# Mutating an antibody Fv against a staphylococcal YolD-like protein

The target was a YolD-like family protein from Staphylococcus: MQHYPNNSKRFNQYIIDQNKITRPVLSDDQLAELNIRLHEALQYAQPVEVKFYNNGFVDSVRLTIYRIDAINYEIDGYVYNQQQRQKISIFDILDIVLLP

The starting Fv, with its heavy chain (HC) and light chain (LC) each numbered sequentially: VH: EVQLVESGGGLVQPGGSLRLSCAASGYTFSGGNANWVRQAPGKGLEWVGDIFPYSDKTNYNQNFKDRFTISRDKSKNTAYLQMNSLRAEDTAVYYCARVSEDDSASPAWDYWGQGTLVTVSS VL: DIQMTQSPSSLSASVGDRVTITCRASESIEKEPPFILNWFQQKPGKAPKLLIYSLDELESGVPSRFSGSGSGTDFTLTISSLQPEDFATYYCHQRYGRITAFGQGTKVEIK

Backbone model:
Amino acid sequence: MQHYPNNSKRFNQYIIDQNKITRPVLSDDQLAELNIRLHEALQYAQPVEVKFYNNGFVDSVRLTIYRIDAINYEIDGYVYNQQQRQKISIFDILDIVLLP
Amino acid sequence: EVQLVESGGGLVQPGGSLRLSCAASGYTFSGGNANWVRQAPGKGLEWVGDIFPYSDKTNYNQNFKDRFTISRDKSKNTAYLQMNSLRAEDTAVYYCARVSEDDSASPAWDYWGQGTLVTVSS
Amino acid sequence: DIQMTQSPSSLSASVGDRVTITCRASESIEKEPPFILNWFQQKPGKAPKLLIYSLDELESGVPSRFSGSGSGTDFTLTISSLQPEDFATYYCHQRYGRITAFGQGTKVEIK
């Protein structure tokens, strides 16, 4: 009689892996709108909420963008209220919402 | 190398109009804002307004909103300041300033023209 | 709109002095890292020159004797050891959202 693996770490990882999604593909129109919002947020130092693909899940973070790196295809931002930097690959960005 | 050249300044009577130009050269990407800044003789810097090149949306210092209009020609990498209903207090050197976008974009205002003088006098 | 007030409006100093110029915003800039405040230098008859952007980032070619700091409503430009070429007028400049403003300027003169 076969049992599930007795290692609970492997079982938990199996459940996590079953809930992962593949990277969403954005349309050309969605990418164009994101590009406008990225540059607008940068130029006016307007805080944003960024939704991004992260290892099978959609995460979000609130930050103020201070640089768009066209060589490494990243945005550089400071996370609200945490005084720490965060980099997000432009290819992982799913949505940007300008915050008041 | 990036150069900004303002032009169109001169002597004008009160109530008159002028259009200033800011032409950029050596700058091949038009993703950074163009800003207009003025300085009256012996006075400090005063922001006039800007244009965001991705949508051509403009923002103005409240003092100028109904008299001044900022625009640009997308094909010529040139920004314009249309000034109407000019007053003696509009006498100033008018600068344009733009953001460089070489390898990355940042909010730095690192390119300024030499300015063009507008004199409003009867 | 945010208004920027510089202090002092002018100062006299000698070569080698430590110089501090302050800039106060009319509204608080929250606890986030302050990267929307710039400093410019202007000499007579010349266009302004960017010294510091995003509060404390030195523009390329700017000597390390210049530094920026501050938080909330209070910001400081420091020249650690004043040099002859540093006699000029200095402006703070803030961008927050759609509106930007310059301070009224601080003239640094030879004592």

All structures and binding effects here are model predictions, not experimental findings.

Step 1. HC D50W/F52I/E101D replaced an aspartate hydrogen-bonded to target Y44, a phenylalanine resting against target H39, E40, Q43 and Y44, and a glutamate touching target H39. The predicted verdict was strongly detrimental, and the starting design remained the current lead. No reliable pose emerged. Crowding from tryptophan and loss of the phenyl ring are both plausible causes.

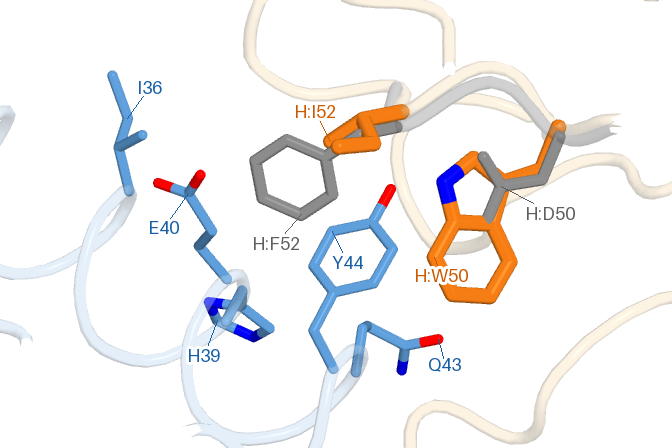
HC F52I and D50W laid onto the earlier pose near target H39, E40, Q43 and Y44, with old side chains gray, new ones orange and target residues blue. In every panel, a dashed line is a polar contact in that particular model; the description keeps to bonds found in a majority of the models.

Step 2. LC E32Y/P33K/R98Y changed E32, which grazed target Y80, P33, which had no steady contact, and R98, which salt-bridged target E40, hydrogen-bonded to Q46 and leaned on Y44. In this model, the trio appeared to improve binding, and it became the current lead. LC Y98 hydrogen-bonded to target E40 and lay against Y44 and Q46, while HC K57 took over the salt bridge. HC V99 gained a backbone hydrogen bond to target Q43 as LC R95 lost its bond there. LC Y32 only brushed target P47 and K33 stayed free, so Y98 seemed the likeliest contributor, though it was not isolated.

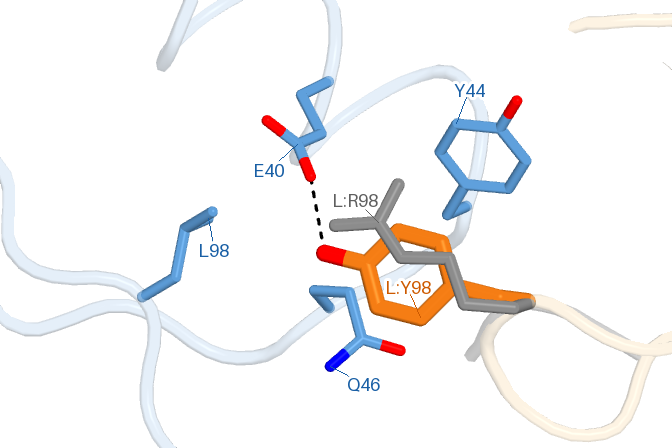
LC R98Y beside target E40, Y44 and Q46.

Step 3. HC S55R/E101R came with LC R95Y. HC S55 had skimmed target I36, HC E101 had hydrogen-bonded to target H39 and Q43 and touched L42, and LC R95 had rested on target Y44. The mutations rendered the binder far less potent in the prediction and were dropped. The complex could not be placed with confidence. Long, positive arginines may have fitted poorly beside the target helix, but the LC mutation could also have been responsible.

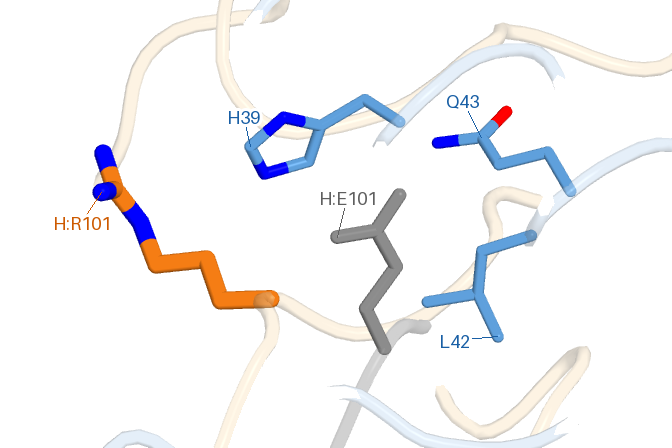
HC E101R with target H39, L42 and Q43.

Step 4. HC F52L, on its own, changed the CDR-H2 ring spanning target H39, E40, Q43 and Y44. Compared with the current lead, the variant showed a large loss of predicted affinity and was discarded. Leucine no longer reached target H39, and the pose shifted. Hydrogen bonds from HC N33, Y54 and V99 to target Y44, H39 and Q43, respectively, disappeared, and new backbone bonds elsewhere did not compensate. Hydrophobicity alone seemed insufficient here: the flat ring probably set the Fv's position on the helix.

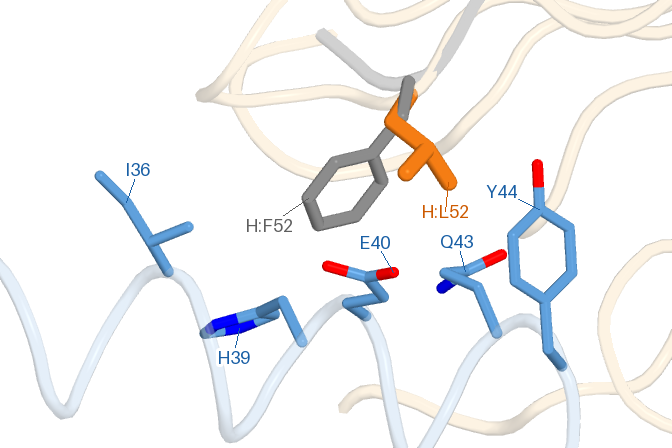
HC F52L among target H39, E40, Q43 and Y44.

Step 5. HC F52L/Y54K/S100T altered the same ring, a tyrosine hydrogen-bonded to target H39, and a serine just within reach of target Q43. In silico, affinity fell far below that of the current lead, which stayed in place. No dependable pose was found. F52L had already been costly alone, so this said little about its companions.

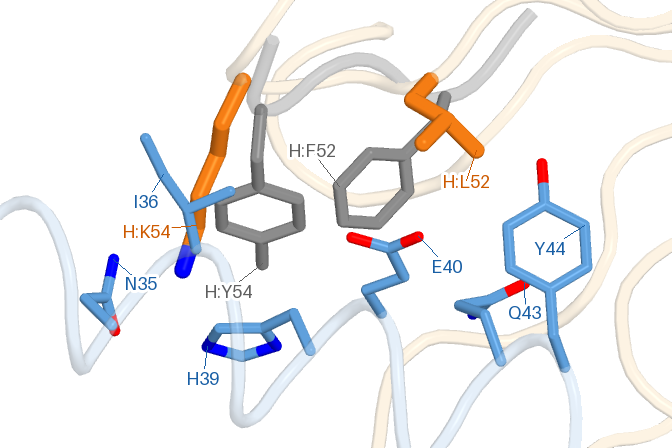
HC F52L and Y54K laid onto the earlier pose near target I36, H39 and Y44.

Step 6. HC E101Y swapped out the CDR-H3 glutamate that touched target H39, L42 and Q43 and hydrogen-bonded to H39 and Q43. Following the mutation, predicted binding was reduced, and it was not kept. Tyrosine touched the same residues but hydrogen-bonded only to target H39. HC V99 also lost its bond to target Q43, and LC I36 left target A45. The large, rigid ring may have nudged its neighbors out of place.

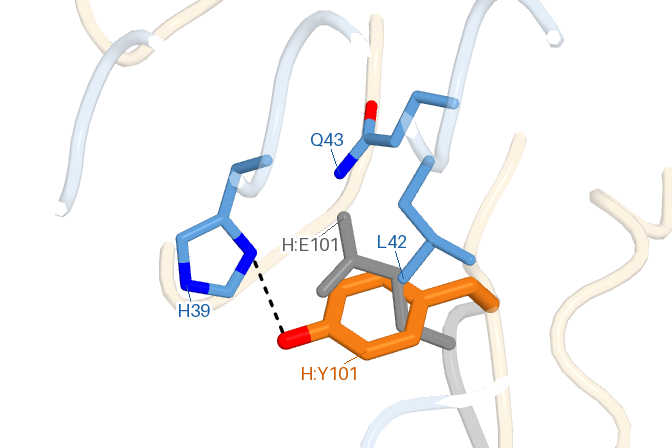
HC E101Y against target H39, L42 and Q43.

Step 7. HC G32L/S55G involved residues in only glancing contact with target Q43 and I36, respectively. The computed verdict was heavily detrimental, so the current lead stood. HC L32 still only grazed the target, and G55 had no steady contact. The LC gained contacts, including a salt bridge from D56 to target R85, but HC Y54 and E101 lost their hydrogen bonds to target H39, and HC V99 its bond to Q43. Removing one glycine and adding another may have reshaped the loops.

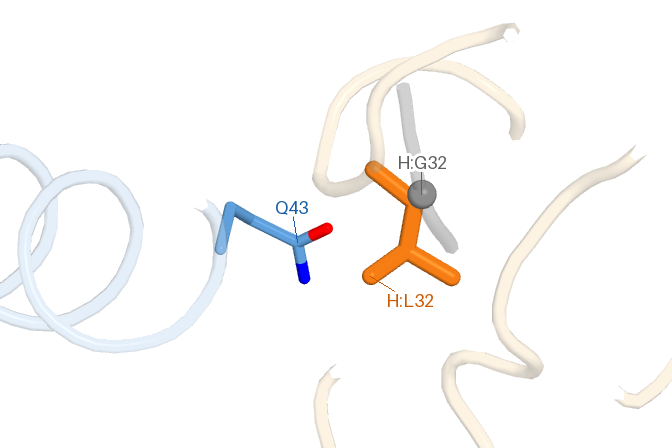
HC G32L near target Q43.

Step 8. HC N33Y/F52Y came with LC Y98V. HC N33 had touched target Q43 and hydrogen-bonded to Y44, HC F52 had covered the helix face, and LC Y98 had engaged target E40, Y44 and Q46. In this model, the set appeared to leave the binder much worse at binding, and it was dropped. The pose was too uncertain to read. Every mutated position bordered target Y44, so its surroundings were probably disrupted, though no single mutation could be blamed.

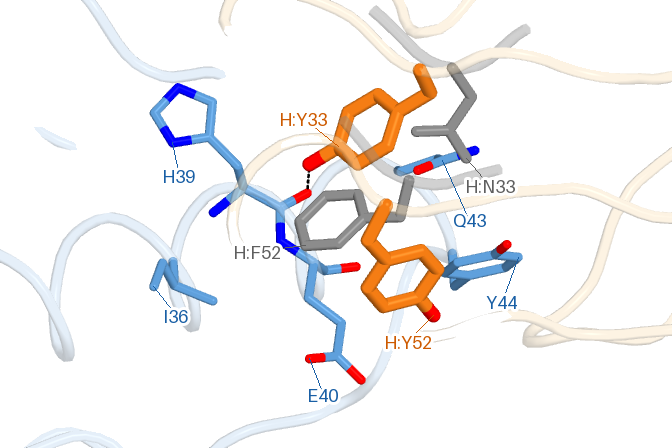
HC F52Y and N33Y beside target H39, Q43 and Y44.

Step 9. HC D50A/F52M and LC G97R replaced the aspartate bonded to target Y44, the ring beside it, and a glycine lightly touching target Y44 and Q46. They rendered the binder much less potent in the model and were not carried forward. There was no trustworthy pose. Alanine cannot supply aspartate's side-chain hydrogen bond and methionine lacks a flat face, either of which could have mattered.

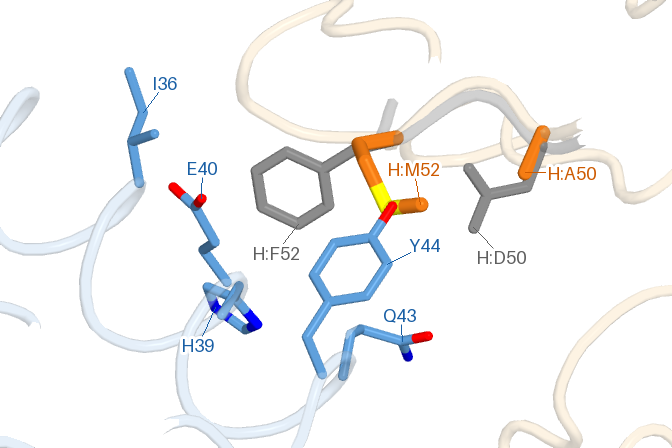
HC F52M and D50A laid onto the earlier pose near target H39, E40, Q43 and Y44.

Step 10. LC Y98T changed only the CDR-L3 tyrosine that hydrogen-bonded to target E40 and lay against Y44 and Q46. Relative to the current lead, it showed a loss of predicted affinity, so tyrosine stayed. Threonine made no lasting contact, and closer packing of LC Y32 against target P47 did not make up for it. A hydroxyl apparently helped only on a side chain long enough to reach.

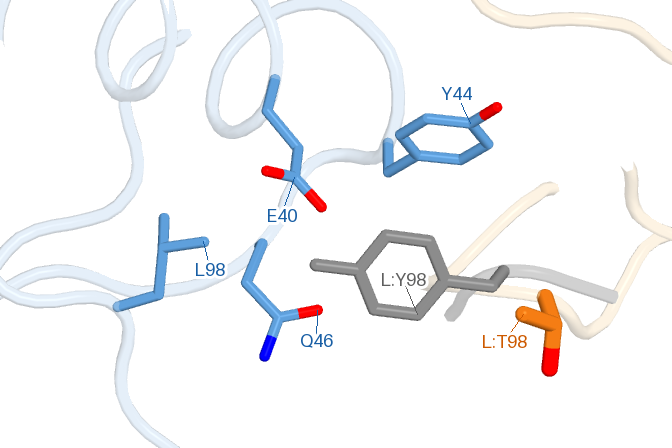
LC Y98T near target E40, Y44 and Q46.

Step 11. HC A105G/S106R changed a CDR-H3 alanine with no steady contact and a serine hydrogen-bonded to the backbone of target Y66. In silico, affinity improved, and the variant became the current lead. HC G105 formed a backbone-to-backbone hydrogen bond with target I68, and HC R106 lay along target Y66 and R67. LC P34 gained target Y78, although some HC contacts with target H39 and Q43 lapsed. Glycine's flexibility may have let the loop meet the target strand while arginine added contact surface, but neither was tested alone.

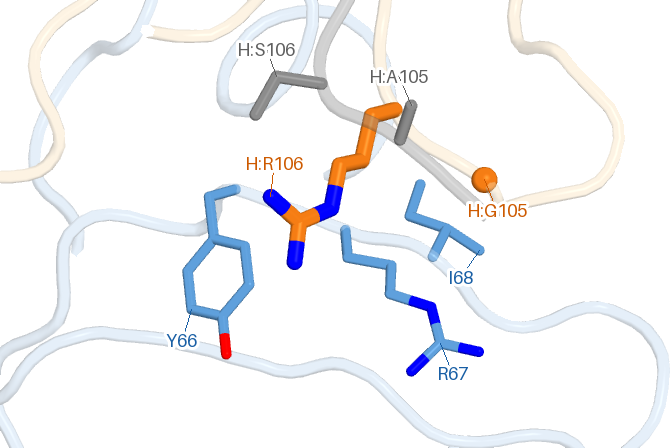
HC S106R and A105G beside target Y66, R67 and I68.

Step 12. HC E101L replaced the glutamate, which by then hydrogen-bonded to target H39 and touched L42. Following this mutation, predicted binding was enhanced, giving a new current lead. Leucine nestled against target H39, L42 and Q43. HC N33 and V99 gained hydrogen bonds to target Q43, and HC F52 reached target I36. HC Y54 lost its bond to target H39, and HC S104 and G105 lost theirs to target R67 and I68. This partly nonpolar patch probably favored an uncharged side chain less bulky than tyrosine, though tyrosine had been tried in an earlier lead.

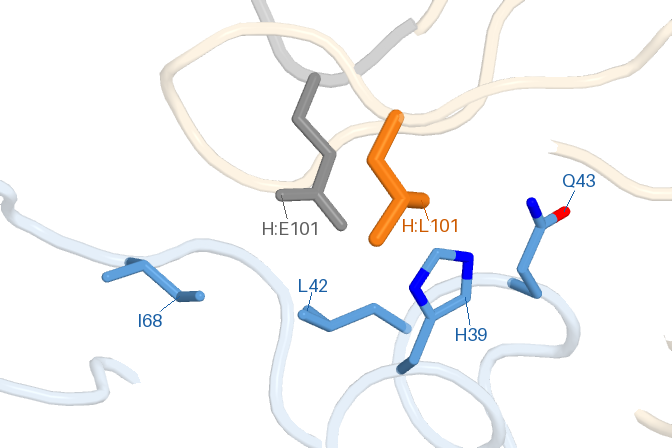
HC E101L against target H39, L42 and Q43.

Step 13. HC N33S/K57R came with LC G97Q. HC N33 had hydrogen-bonded to target Q43 and Y44, HC K57 had salt-bridged target E40, and LC G97 had shared a backbone hydrogen bond with target Y44. The modelled verdict was detrimental, and the set was dropped. HC S33 kept only the bond to target Q43, and HC R57 hardly reached E40. LC Q97 preserved the backbone bond and added contact with target Q46 and P47. The lost polar interactions probably outweighed that extra surface.

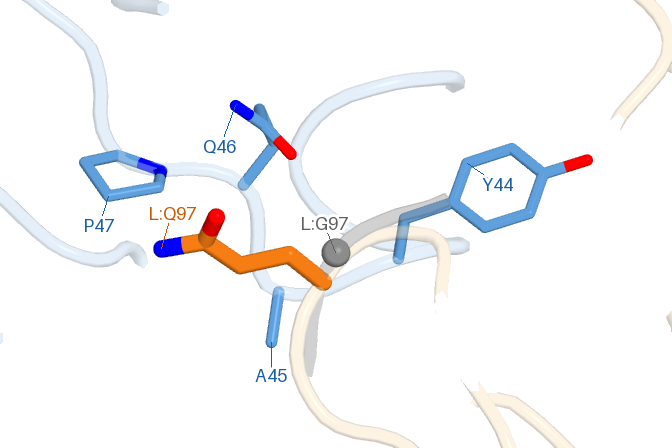
LC G97Q beside target Y44, Q46 and P47.

Step 14. HC N33S/Y54A shortened the same asparagine and the tyrosine covering target I36 and H39. In this model, the pair appeared to weaken binding, leaving the current lead unchanged. Serine again missed target Y44, alanine only brushed I36, and the salt bridge from HC K57 to target E40 vanished. Both replacements were probably too short, although their separate costs were unknown.

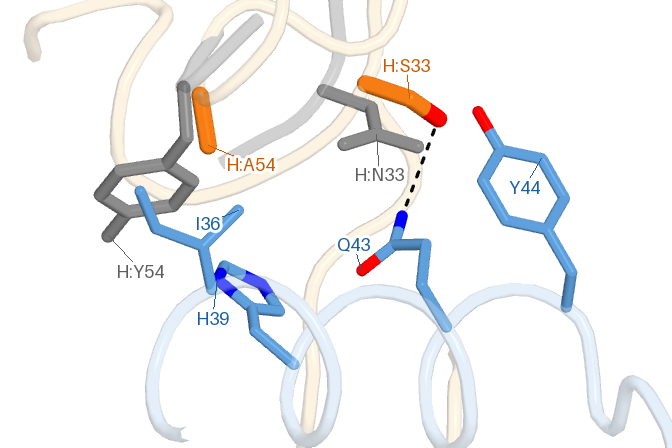
HC N33S and Y54A near target I36, H39, Q43 and Y44.

Step 15. HC S104A came with LC Y32N/Y98H. HC S104 had shared a backbone hydrogen bond with target I68, LC Y32 had touched target Q83, and LC Y98 had engaged target E40, Y44 and Q46. The mutations rendered the binder far less potent by prediction and were discarded. HC A104 kept the backbone bond and LC N32 moved to target Y78, but LC H98 had no stable contact. HC N33 also lost its bond to target Q43. The lost tyrosine contacts at LC 98 echoed step 10 and likely explained part of the drop.

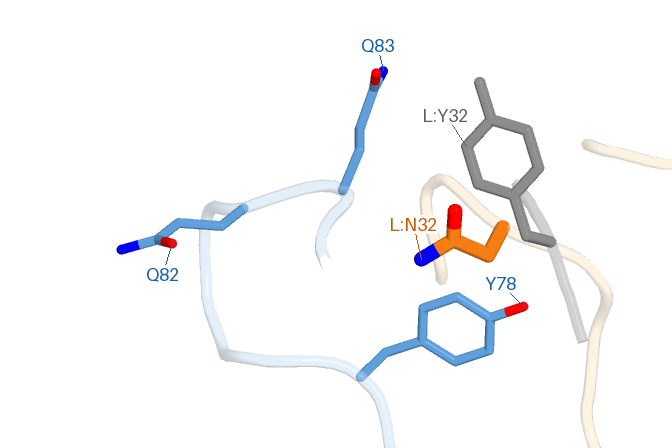
LC Y32N near target Y78, Q82 and Q83.

Step 16. HC V99I came with LC Y96F/Y98W, changing a valine whose backbone bonded to target Q43, a tyrosine grazing target Y44, and the tyrosine bonded to target E40. Against the current lead, the variant showed a steep loss of predicted affinity and was set aside. No convincing pose emerged. Tryptophan may have been too bulky, but the other mutations could not be excluded as causes.

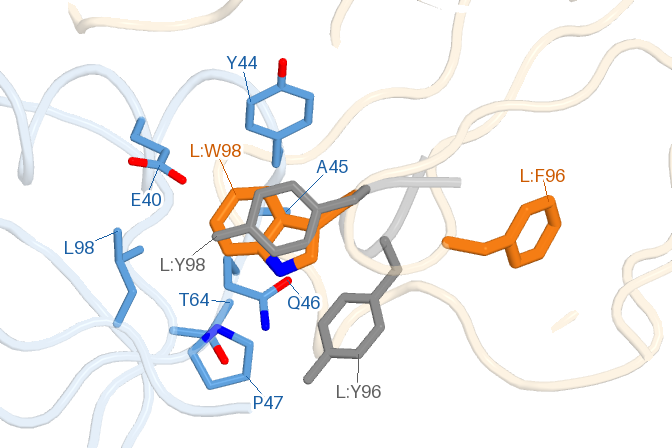
LC Y98W and Y96F laid onto the earlier pose near target E40, Y44 and Q46.

Step 17. LC E57D/G97Q changed a glutamate with no steady contact and the glycine backbone-bonded to target Y44. In silico, affinity declined, and the current lead was retained. LC D57 stayed clear of the target. LC Q97 again kept the backbone bond and reached target Q46 and P47, while LC Y98 lost its packing against target E40. Glutamine may have displaced its neighbor, but the contacts did not fully explain the decline.

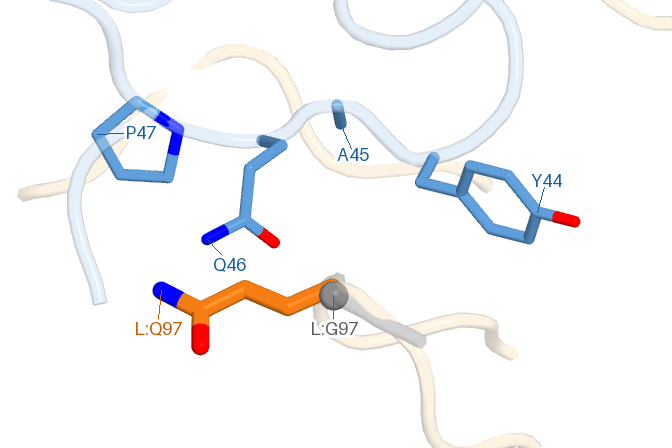
LC G97Q with target Y44, A45, Q46 and P47.

The best design was the step 12 lead, carrying HC E101L/A105G/S106R and LC E32Y/P33K/R98Y. It had a confidently modelled interface and was predicted to bind far better than the start.

Its sequence: VH: EVQLVESGGGLVQPGGSLRLSCAASGYTFSGGNANWVRQAPGKGLEWVGDIFPYSDKTNYNQNFKDRFTISRDKSKNTAYLQMNSLRAEDTAVYYCARVSLDDSGRPAWDYWGQGTLVTVSS VL: DIQMTQSPSSLSASVGDRVTITCRASESIEKYKPFILNWFQQKPGKAPKLLIYSLDELESGVPSRFSGSGSGTDFTLTISSLQPEDFATYYCHQRYGYITAFGQGTKVEIK

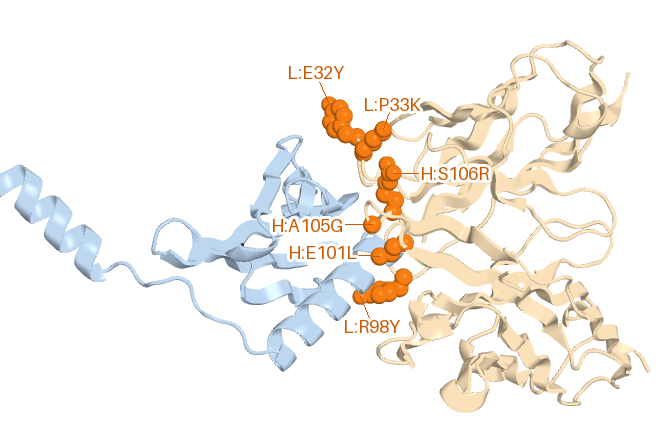
The whole final complex, with the target pale blue, the binder pale orange and side chains that differ from the start as orange spheres.

The predictions favored a close fit around the target helix from I36 to Y44. Target Y44 was central, hydrogen-bonding to HC N33, HC D50 and the backbone of LC G97. Target E40 paired with HC K57 and LC Y98. Single mutations gave the firmest guidance: phenylalanine over leucine at HC 52, leucine over glutamate at HC 101 beside target H39, L42 and Q43, and tyrosine over threonine at LC 98. Combined mutations more tentatively supported tyrosine at HC 54, over target I36 and H39, and a glycine-arginine pair at HC 105 and 106, in the loop whose backbone met target I68.

The predictions disfavored a bulky ring at HC 101, shorter side chains around target Y44, and replacing the glycines at HC 32 and LC 97, although the last two lessons rested largely on combined mutations. Extra contacts at the rim generally did not pay when the hold on the helix loosened.